# Recognition of an AlpA family regulator by an antibody Fv

The target is an AlpA family transcriptional regulator from Sutterellaceae.

Target sequence: MRKRDRTIPPLGLLMVDVKEAAAMLSIGESTVWKKVKEDPSFPRPVRLSPKCTRFKVDDIRKWVKSVGTGVSA

Starting Fv, with heavy (HC) and light (LC) chains each numbered sequentially: VH: EVQLVESGGGLVQPGGSLRLSCAASGYTFNLYAVHWVRQAPGKGLEWIGGIFPLLKDTIFSPKFKGRFTISADTSKNTAYLQMNSLRAEDTAVYYCARQDVLIGFDYWGQGTLVTVSS VL: DIQMTQSPSSLSASVGDRVTITCRASSSISYYFFHWYQQKPGKAPKLLIYSASILYSGVPSRFSGSRSGTDFTLTISSLQPEDFATYYCQQSSSTGTFGQGTKVEIK

Predicted starting complex, target first:
Amino acid sequence: MRKRDRTIPPLGLLMVDVKEAAAMLSIGESTVWKKVKEDPSFPRPVRLSPKCTRFKVDDIRKWVKSVGTGVSA
Amino acid sequence: EVQLVESGGGLVQPGGSLRLSCAASGYTFNLYAVHWVRQAPGKGLEWIGGIFPLLKDTIFSPKFKGRFTISADTSKNTAYLQMNSLRAEDTAVYYCARQDVLIGFDYWGQGTLVTVSS
Amino acid sequence: DIQMTQSPSSLSASVGDRVTITCRASSSISYYFFHWYQQKPGKAPKLLIYSASILYSGVPSRFSGSRSGTDFTLTISSLQPEDFATYYCQQSSSTGTFGQGTKVEIK
């Protein structure tokens, strides 16, 4: 991330924590983890270190787009 | 074209209840969160909460959790705000807004006025 | 919760002036979750800038946004009569939060 840099990196490279992933979908954090556990097609978390787990923003966007026709609530 | 239309506002006495509707059209309802935002006369915007219709999960400002609930009916492309135990300070224009991921609230309804008065 | 503090609360300026509005987050947020809205009297808010610096479709290029640390800035390079409005910042990285607003009045 570049401070004060007006250049916008590609959205597909953005990584977010579970709180931010939940906010993107307007759902609770527990619901994110429930989907990770129960739905193999839901974005997989990326473990960057033992204490650092992230989601790729592009994976979240692709998941929403791909499940618009096929996901049962 | 994307449209959101609020309805159900009006005059209600303190302690009463009211359900607002947000009818959505022009897009795939299930794929975008719907948020409720209110604005008391002469005041700023205050976020209430939102729902992601596909997952039917909701998020709330801590201030409103308990008295207000949010739901959606995907067969009607409509989100709802149920307001209970209303007080004078709940008098406001209530907006619904669509959230596109990472773009924020890109479409808003026209608002519906709720007046809580004896 | 992240609090968003706007300054100034209001300002008055002439057509053609450069106007700057600042919004400070109480803690660090990713700039992708920061947005600016414009609201005219009696109307719903309109999205102006998203992800701190990206102009929403149809927004005039005299509007720009930037970030330095936890300080986010909205700039109007040459104020026009139609820019009379109240401007709100918002963070959406957790439980969405609006700043208190900045009213811009034209002299």

All structures and changes in binding described here are predictions, not measurements.

## Contacts around target Trp63 and Met24

Benchmarked against the starting design, which is the initial template, the HC L55R + LC F33H variant ranks lower for predicted binding. In the template, HC Leu55 in CDR-H2 rests against target Ile27, Lys35 and Trp63, while LC Phe33 in CDR-L1 lies on target Val16, Glu20 and Met24. The variant yields no reliable pose. Both edits put polar groups on largely nonpolar surfaces, but their effects cannot be separated.

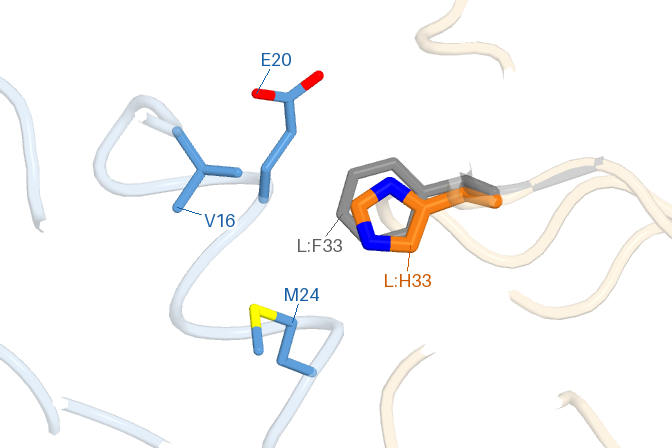
LC F33H, overlaid on the template pose, with the old side chain gray, the new one orange and target Val16, Glu20 and Met24 blue. In every panel, a dashed line is a polar contact in that particular model; the text follows the consensus of the predictions, so the two can differ.

If the binder undergoes HC V101L, its complex with the target is expected to form more readily. HC Val101 in CDR-H3 packs against target Met24; leucine keeps that contact and also reaches target Arg61. Nearby, HC Gln99 gains hydrogen bonds to the backbone of target Ala23 and Met24. The longer side chain probably fills the space better and settles the loop. This variant becomes the template.

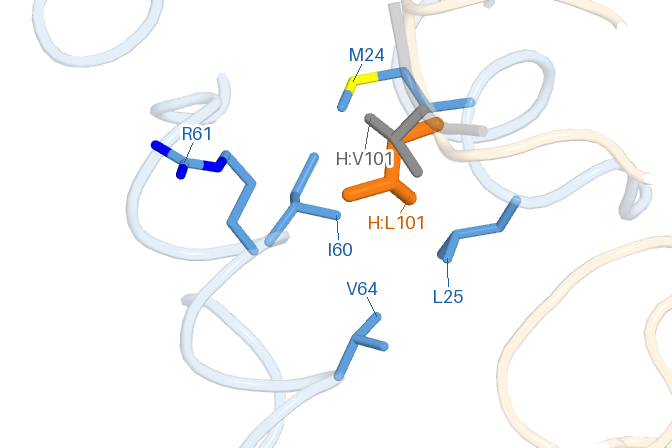
HC V101L with target Met24, Leu25, Ile60, Arg61 and Val64.

The HC L102E + LC S93Q change hurts predicted binding. In CDR-H3, HC Leu102 covers target Met24 and Val57, and glutamate trades this packing for a salt bridge to target Arg61. In CDR-L3, LC Ser93 only grazes target Lys19 and Ala23, whereas glutamine packs against that lysine. The new contacts may not repay the lost hydrophobic burial, although neither edit is tested alone.

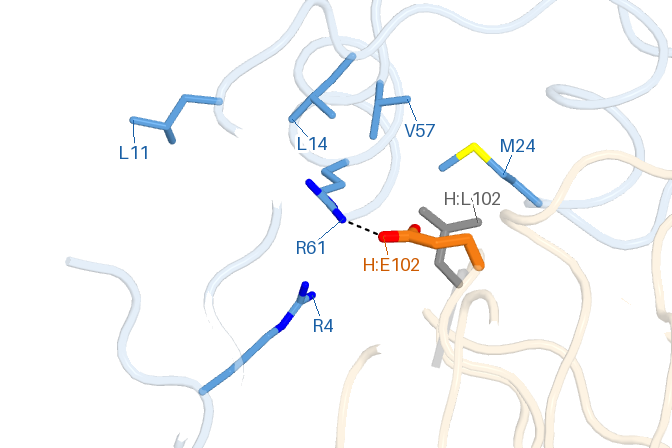
HC L102E with target Leu11, Leu14, Met24, Val57 and Arg61.

## The target loop at Gly28

Against the template, the HC D57I variant ranks far lower for predicted binding. HC Asp57 in CDR-H2 packs against target Ile27 and Thr31 and forms hydrogen bonds with Thr31 and the Gly28 backbone. Isoleucine has no side-chain acceptor, and the model finds no dependable pose. The carboxylate appears to fix CDR-H2 against the target loop in a way that hydrocarbon cannot.

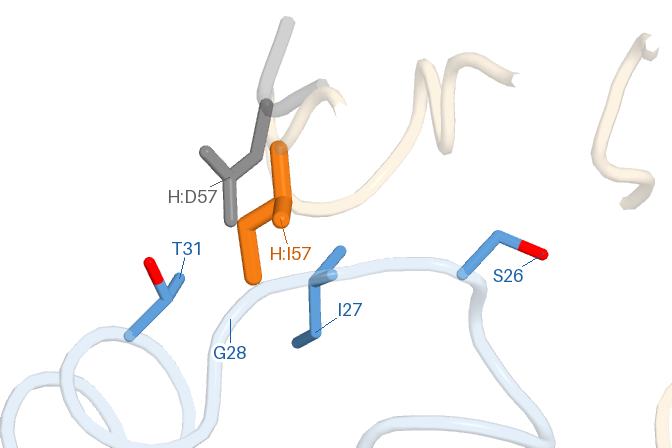
HC D57I, overlaid on the template pose, with target Ser26, Ile27, Gly28 and Thr31.

## CDR-H3 between target Met24 and Arg61

With HC L101G, the complex is expected to form far less readily. Glycine removes the side chain that spans target Met24 and Arg61, and the binder can no longer be placed with confidence. An unfilled space and a more flexible loop are both plausible causes.

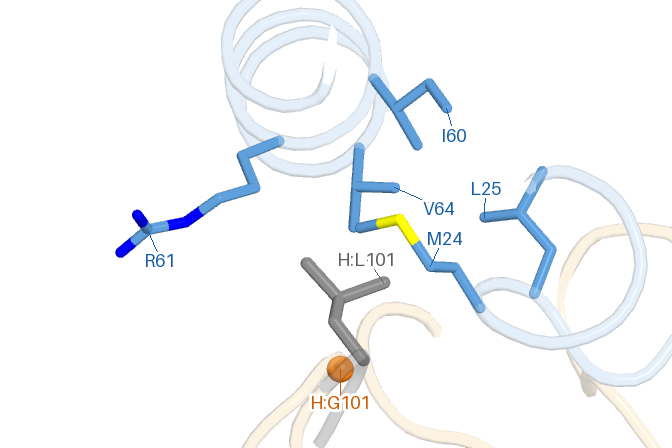
HC L101G with target Met24, Leu25, Ile60, Arg61 and Val64.

The HC L102F change is predicted to hurt binding. Phenylalanine retains the leucine's contacts with target Met24 and Val57 and adds target Leu11, so the contacts do not explain the result. A rigid, flat ring may simply fit this site less comfortably than a branched aliphatic chain.

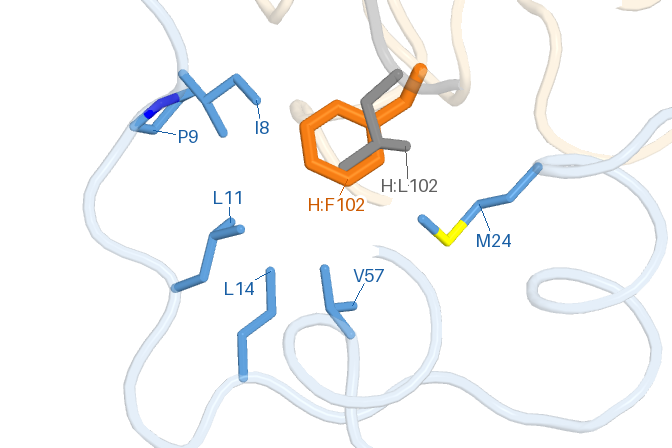
HC L102F with target Leu11, Leu14, Met24 and Val57.

Benchmarked against the template, the HC L101D variant ranks lower for computed binding. Aspartate still touches target Met24 and replaces the leucine's packing on target Arg61 with a salt bridge. The pose shifts, however: HC Leu55 leaves target Lys35, and HC Gln99 loses its hydrogen bond to the target Met24 backbone. Stripping water from a carboxylate is costly, and an ion pair in these nonpolar surroundings seems insufficient compensation.

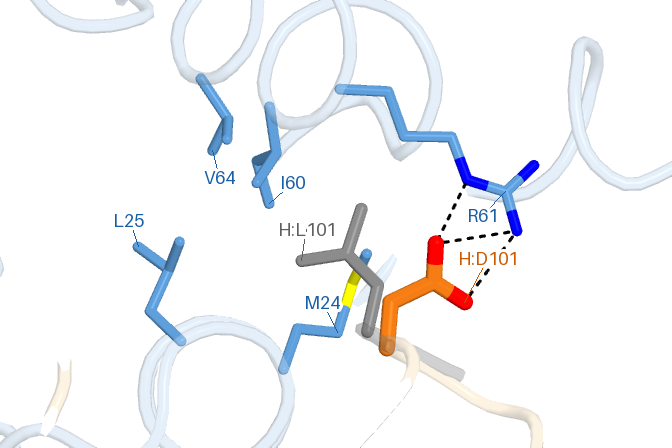
HC L101D with target Met24, Leu25, Ile60, Arg61 and Val64.

## The surface around target Ser26

If the binder undergoes HC A33E, the complex is expected to form far less readily. HC Ala33 in CDR-H1 makes only glancing contact with target Leu25 and Ser26, and with glutamate no trustworthy pose emerges. A lightly contacting residue need not have room to grow: a long, charged side chain here probably obstructs the target's approach.

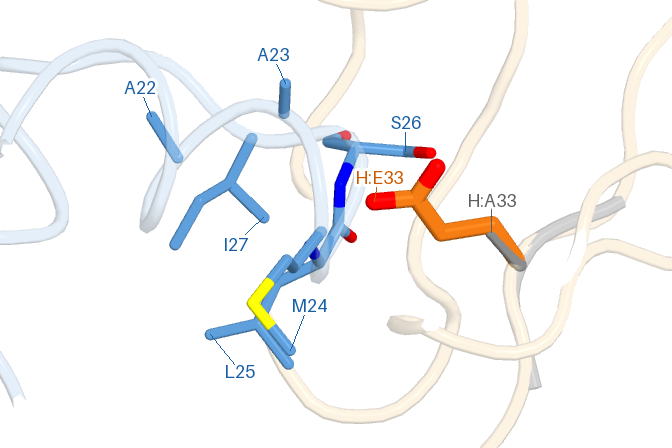
HC A33E, overlaid on the template pose, with target residues Ala22 through Ile27.

The HC F52L + HC Q99K change helps predicted binding. In CDR-H2, HC Leu52 packs against target Leu25 and Ile27, as the phenylalanine does. HC Lys99 keeps the glutamine's hydrogen bonds to the backbone of target Ala23 and Met24 but drops the one to Ser26. Elsewhere, HC Leu54 gains contact with target Trp63, and LC Ser94 with target Lys19. Lysine may suit the free carbonyls at the end of a target helix, and leucine may allow closer seating, but the credit belongs to the pair. Both edits enter the template.

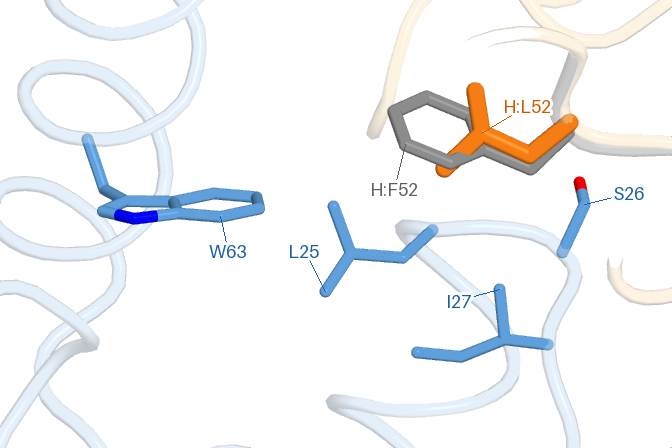
HC F52L with target Leu25, Ser26, Ile27 and Trp63.

## Along the target helix from Arg61 to Gly68

Relative to the template, the HC L54T + HC L55K variant ranks far lower for predicted binding. HC Leu54 lies on target Trp63 and Val67, whereas threonine merely brushes Val67 and Gly68. HC Lys55 packs against target Trp63 and Val67 but gives up the leucine's contacts with Ile27 and Lys35.

HC Asp57 also loses its hydrogen bonds to target Gly28 and Thr31, and LC Ser94 leaves target Lys19. New contacts from HC Asn30 to target Gly68 and from HC Leu31 to target Lys65 do not compensate. The two leucines probably form a hydrophobic support that also positions the aspartate.

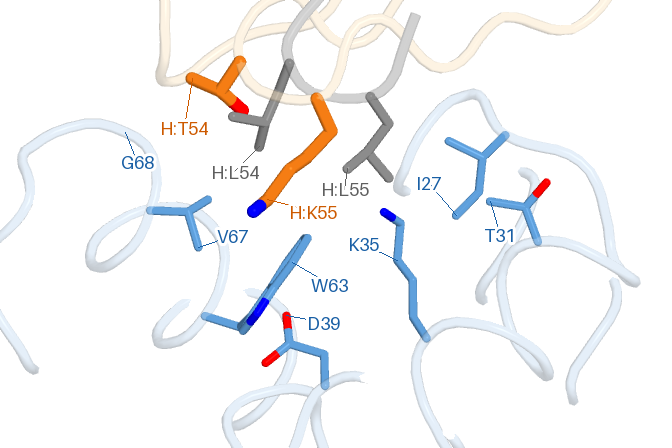
HC L54T + HC L55K with target Ile27, Thr31, Lys35, Trp63, Val67 and Gly68.

With HC L101P + LC S93G, the complex is expected to form less readily. HC Pro101 retains target Met24 but no longer reaches Arg61, while LC Gly93, like the serine, only skims target Lys19, Glu20 and Ala23. HC Leu102 picks up target Leu11 and Arg61, and HC Leu31 gains target Val67, but HC Leu52 loses target Leu25. Proline's short reach and constrained backbone are plausible causes, although added flexibility from the glycine may contribute.

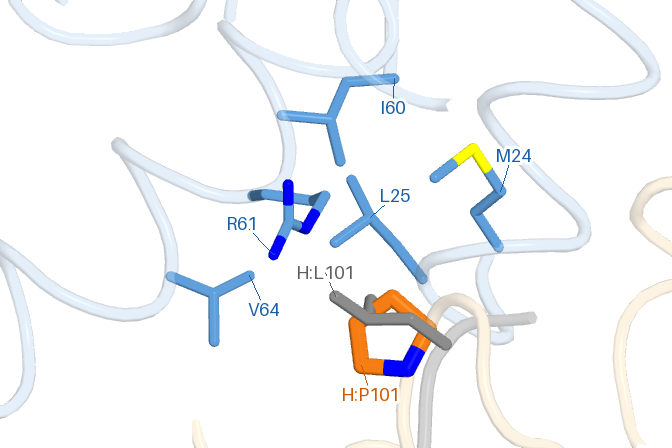
HC L101P with target Met24, Leu25, Ile60, Arg61 and Val64.

## The CDR-H1 and CDR-L1 contacts

The HC N30I change is about neutral for predicted binding. HC Asn30 sits at the rim, just within reach of target Val71, and isoleucine makes no persistent target contact. Added hydrophobicity seems to achieve little without a surface to bury against. The template keeps asparagine.

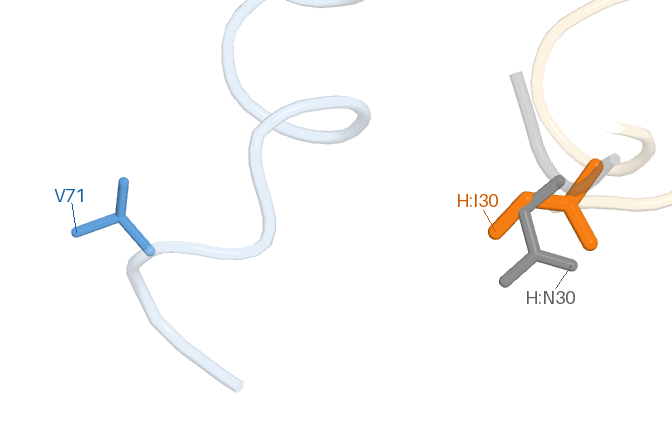
HC N30I with target Val71.

Benchmarked against the template, the HC A33G + LC S30L variant ranks higher for predicted binding. HC Gly33, like the alanine, scarcely meets target Ser26. LC Leu30 exchanges the serine's hydrogen bond to target Glu20 for light contact with Leu14, Met15, Val16 and Glu20.

HC His35 and HC Leu52 now pack against target Ser26, and HC Leu52 forms a backbone-to-backbone hydrogen bond with it, while HC Lys99 loses its bonds to the target Ala23 and Met24 backbone. Removing the alanine methyl may let the target loop settle closer, which would fit the glutamate result, but neither edit is isolated. Both pass into the template.

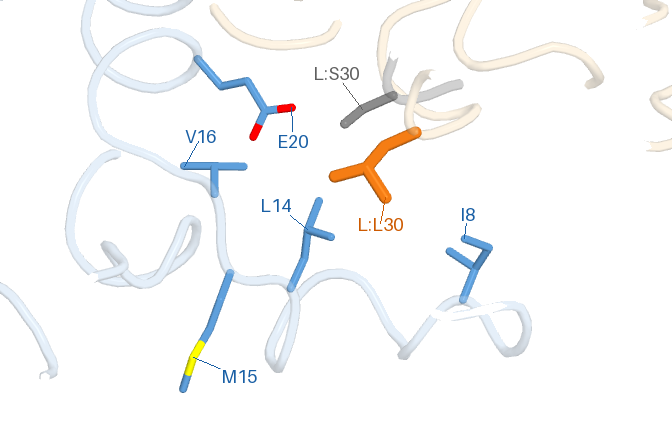
LC S30L with target Ile8, Leu14, Met15, Val16 and Glu20.

If the binder undergoes LC F33Y + LC S93L, the complex is expected to form far less readily. Of the phenylalanine's partners, target Val16, Glu20 and Met24, tyrosine keeps only Glu20. LC Leu93 also presses on this glutamate, which the serine only grazes. Farther away, HC His35 loses its packing on target Ser26, HC Ile59 leaves target Ala23, and HC Thr58 loses its backbone hydrogen bond with target Gly28. Crowding near the glutamate may unseat the heavy chain.

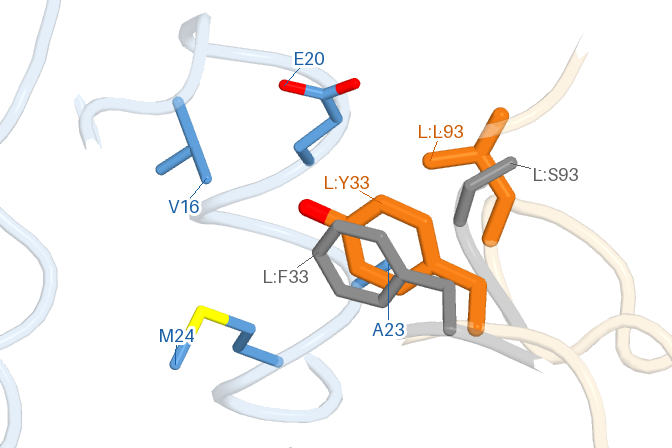
LC F33Y + LC S93L with target Val16, Glu20, Ala23 and Met24.

The LC F33Y change alone hurts predicted binding. Tyrosine packs against target Glu20 and forms a hydrogen bond with it, but again abandons Val16 and Met24, and LC Ser94 loses target Lys19. Satisfying the hydroxyl seems to draw the ring off its hydrophobic seat. The setback is smaller than with both edits, suggesting that LC Leu93 adds a cost of its own alongside tyrosine.

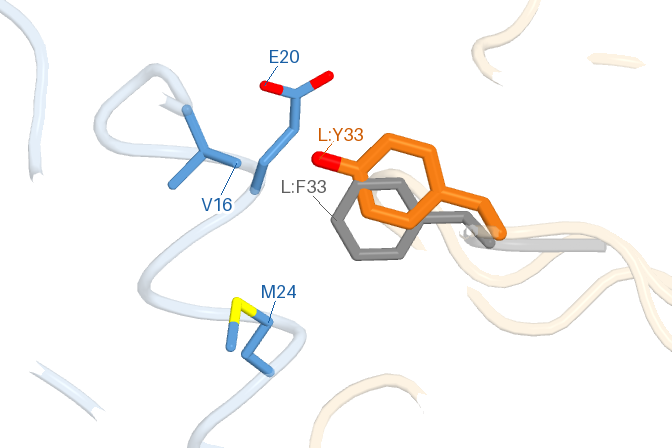
LC F33Y with target Val16, Glu20 and Met24.

Against the template, the HC L31N + HC L52P variant ranks far lower for predicted binding. HC Leu31 packs against target Val64 and Gly68, which asparagine hardly reaches. HC Pro52 keeps target Ser26 and Ile27 but loses Leu25 and the backbone hydrogen bond to Ser26; proline has no amide hydrogen and restricts backbone geometry.

HC His35 also loses its packing on target Ser26, HC Leu54 leaves target Trp63, and the bond between HC Thr58 and target Gly28 disappears, although HC Leu101 gains target Ile60 and Val64. Disturbed backbone pairing and reduced hydrophobic contact could both contribute.

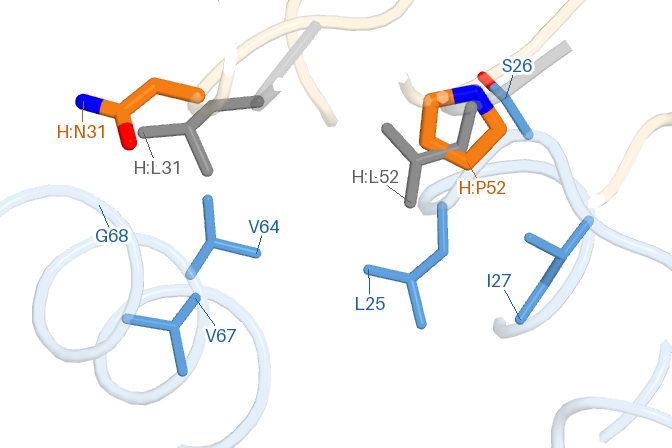
HC L31N + HC L52P with target Leu25, Ser26, Ile27, Val64, Val67 and Gly68.

## The interface as a whole

The best design carries HC A33G + HC F52L + HC Q99K + HC V101L + LC S30L. It ranks far above the starting design for predicted binding, and its interface is modelled with confidence.

Its sequence: VH: EVQLVESGGGLVQPGGSLRLSCAASGYTFNLYGVHWVRQAPGKGLEWIGGILPLLKDTIFSPKFKGRFTISADTSKNTAYLQMNSLRAEDTAVYYCARKDLLIGFDYWGQGTLVTVSS VL: DIQMTQSPSSLSASVGDRVTITCRASSSILYYFFHWYQQKPGKAPKLLIYSASILYSGVPSRFSGSRSGTDFTLTISSLQPEDFATYYCQQSSSTGTFGQGTKVEIK

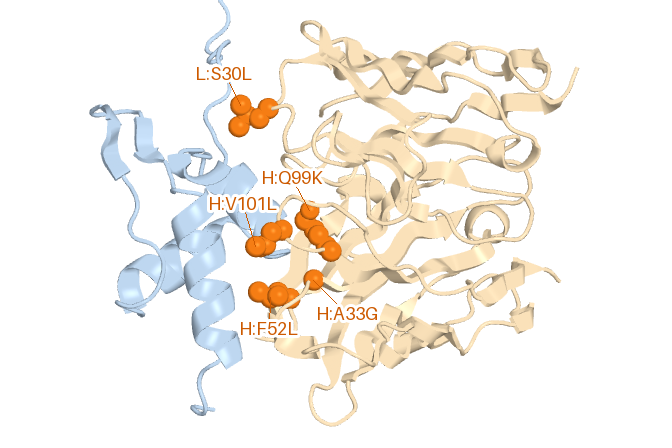
The final complex, with the target pale blue, the binder pale orange and side chains that differ from the start as orange spheres.

The predictions favor close-fitting nonpolar side chains around target Met24: leucine at HC 101, long enough to reach Arg61, leucine at HC 102 and phenylalanine at LC 33. They also favor keeping HC Leu31, HC Leu54 and HC Leu55 along the target face bearing Trp63, Val64 and Val67, though these are tested only in paired edits. LC Tyr31 and LC Tyr32, never varied, cover the target's N-terminal region around Ile8.

The target stretch from Ser26 to Thr31 calls for precise hydrogen bonding, supplied by the side chains of HC Asp57 and HC His35 and the backbones of HC Leu52 and HC Thr58. A very small residue is favored at HC 33. HC Leu52 with HC Lys99, and HC Gly33 with LC Leu30, are supported as pairs.

The predictions disfavor trading hydrophobic packing for a salt bridge to target Arg61 or a hydrogen bond from LC 33 to target Glu20. They also argue against losing the HC 57 carboxylate, placing glutamate at HC 33, glycine at HC 101 or phenylalanine at HC 102 and, less certainly, introducing proline at HC 52 or HC 101.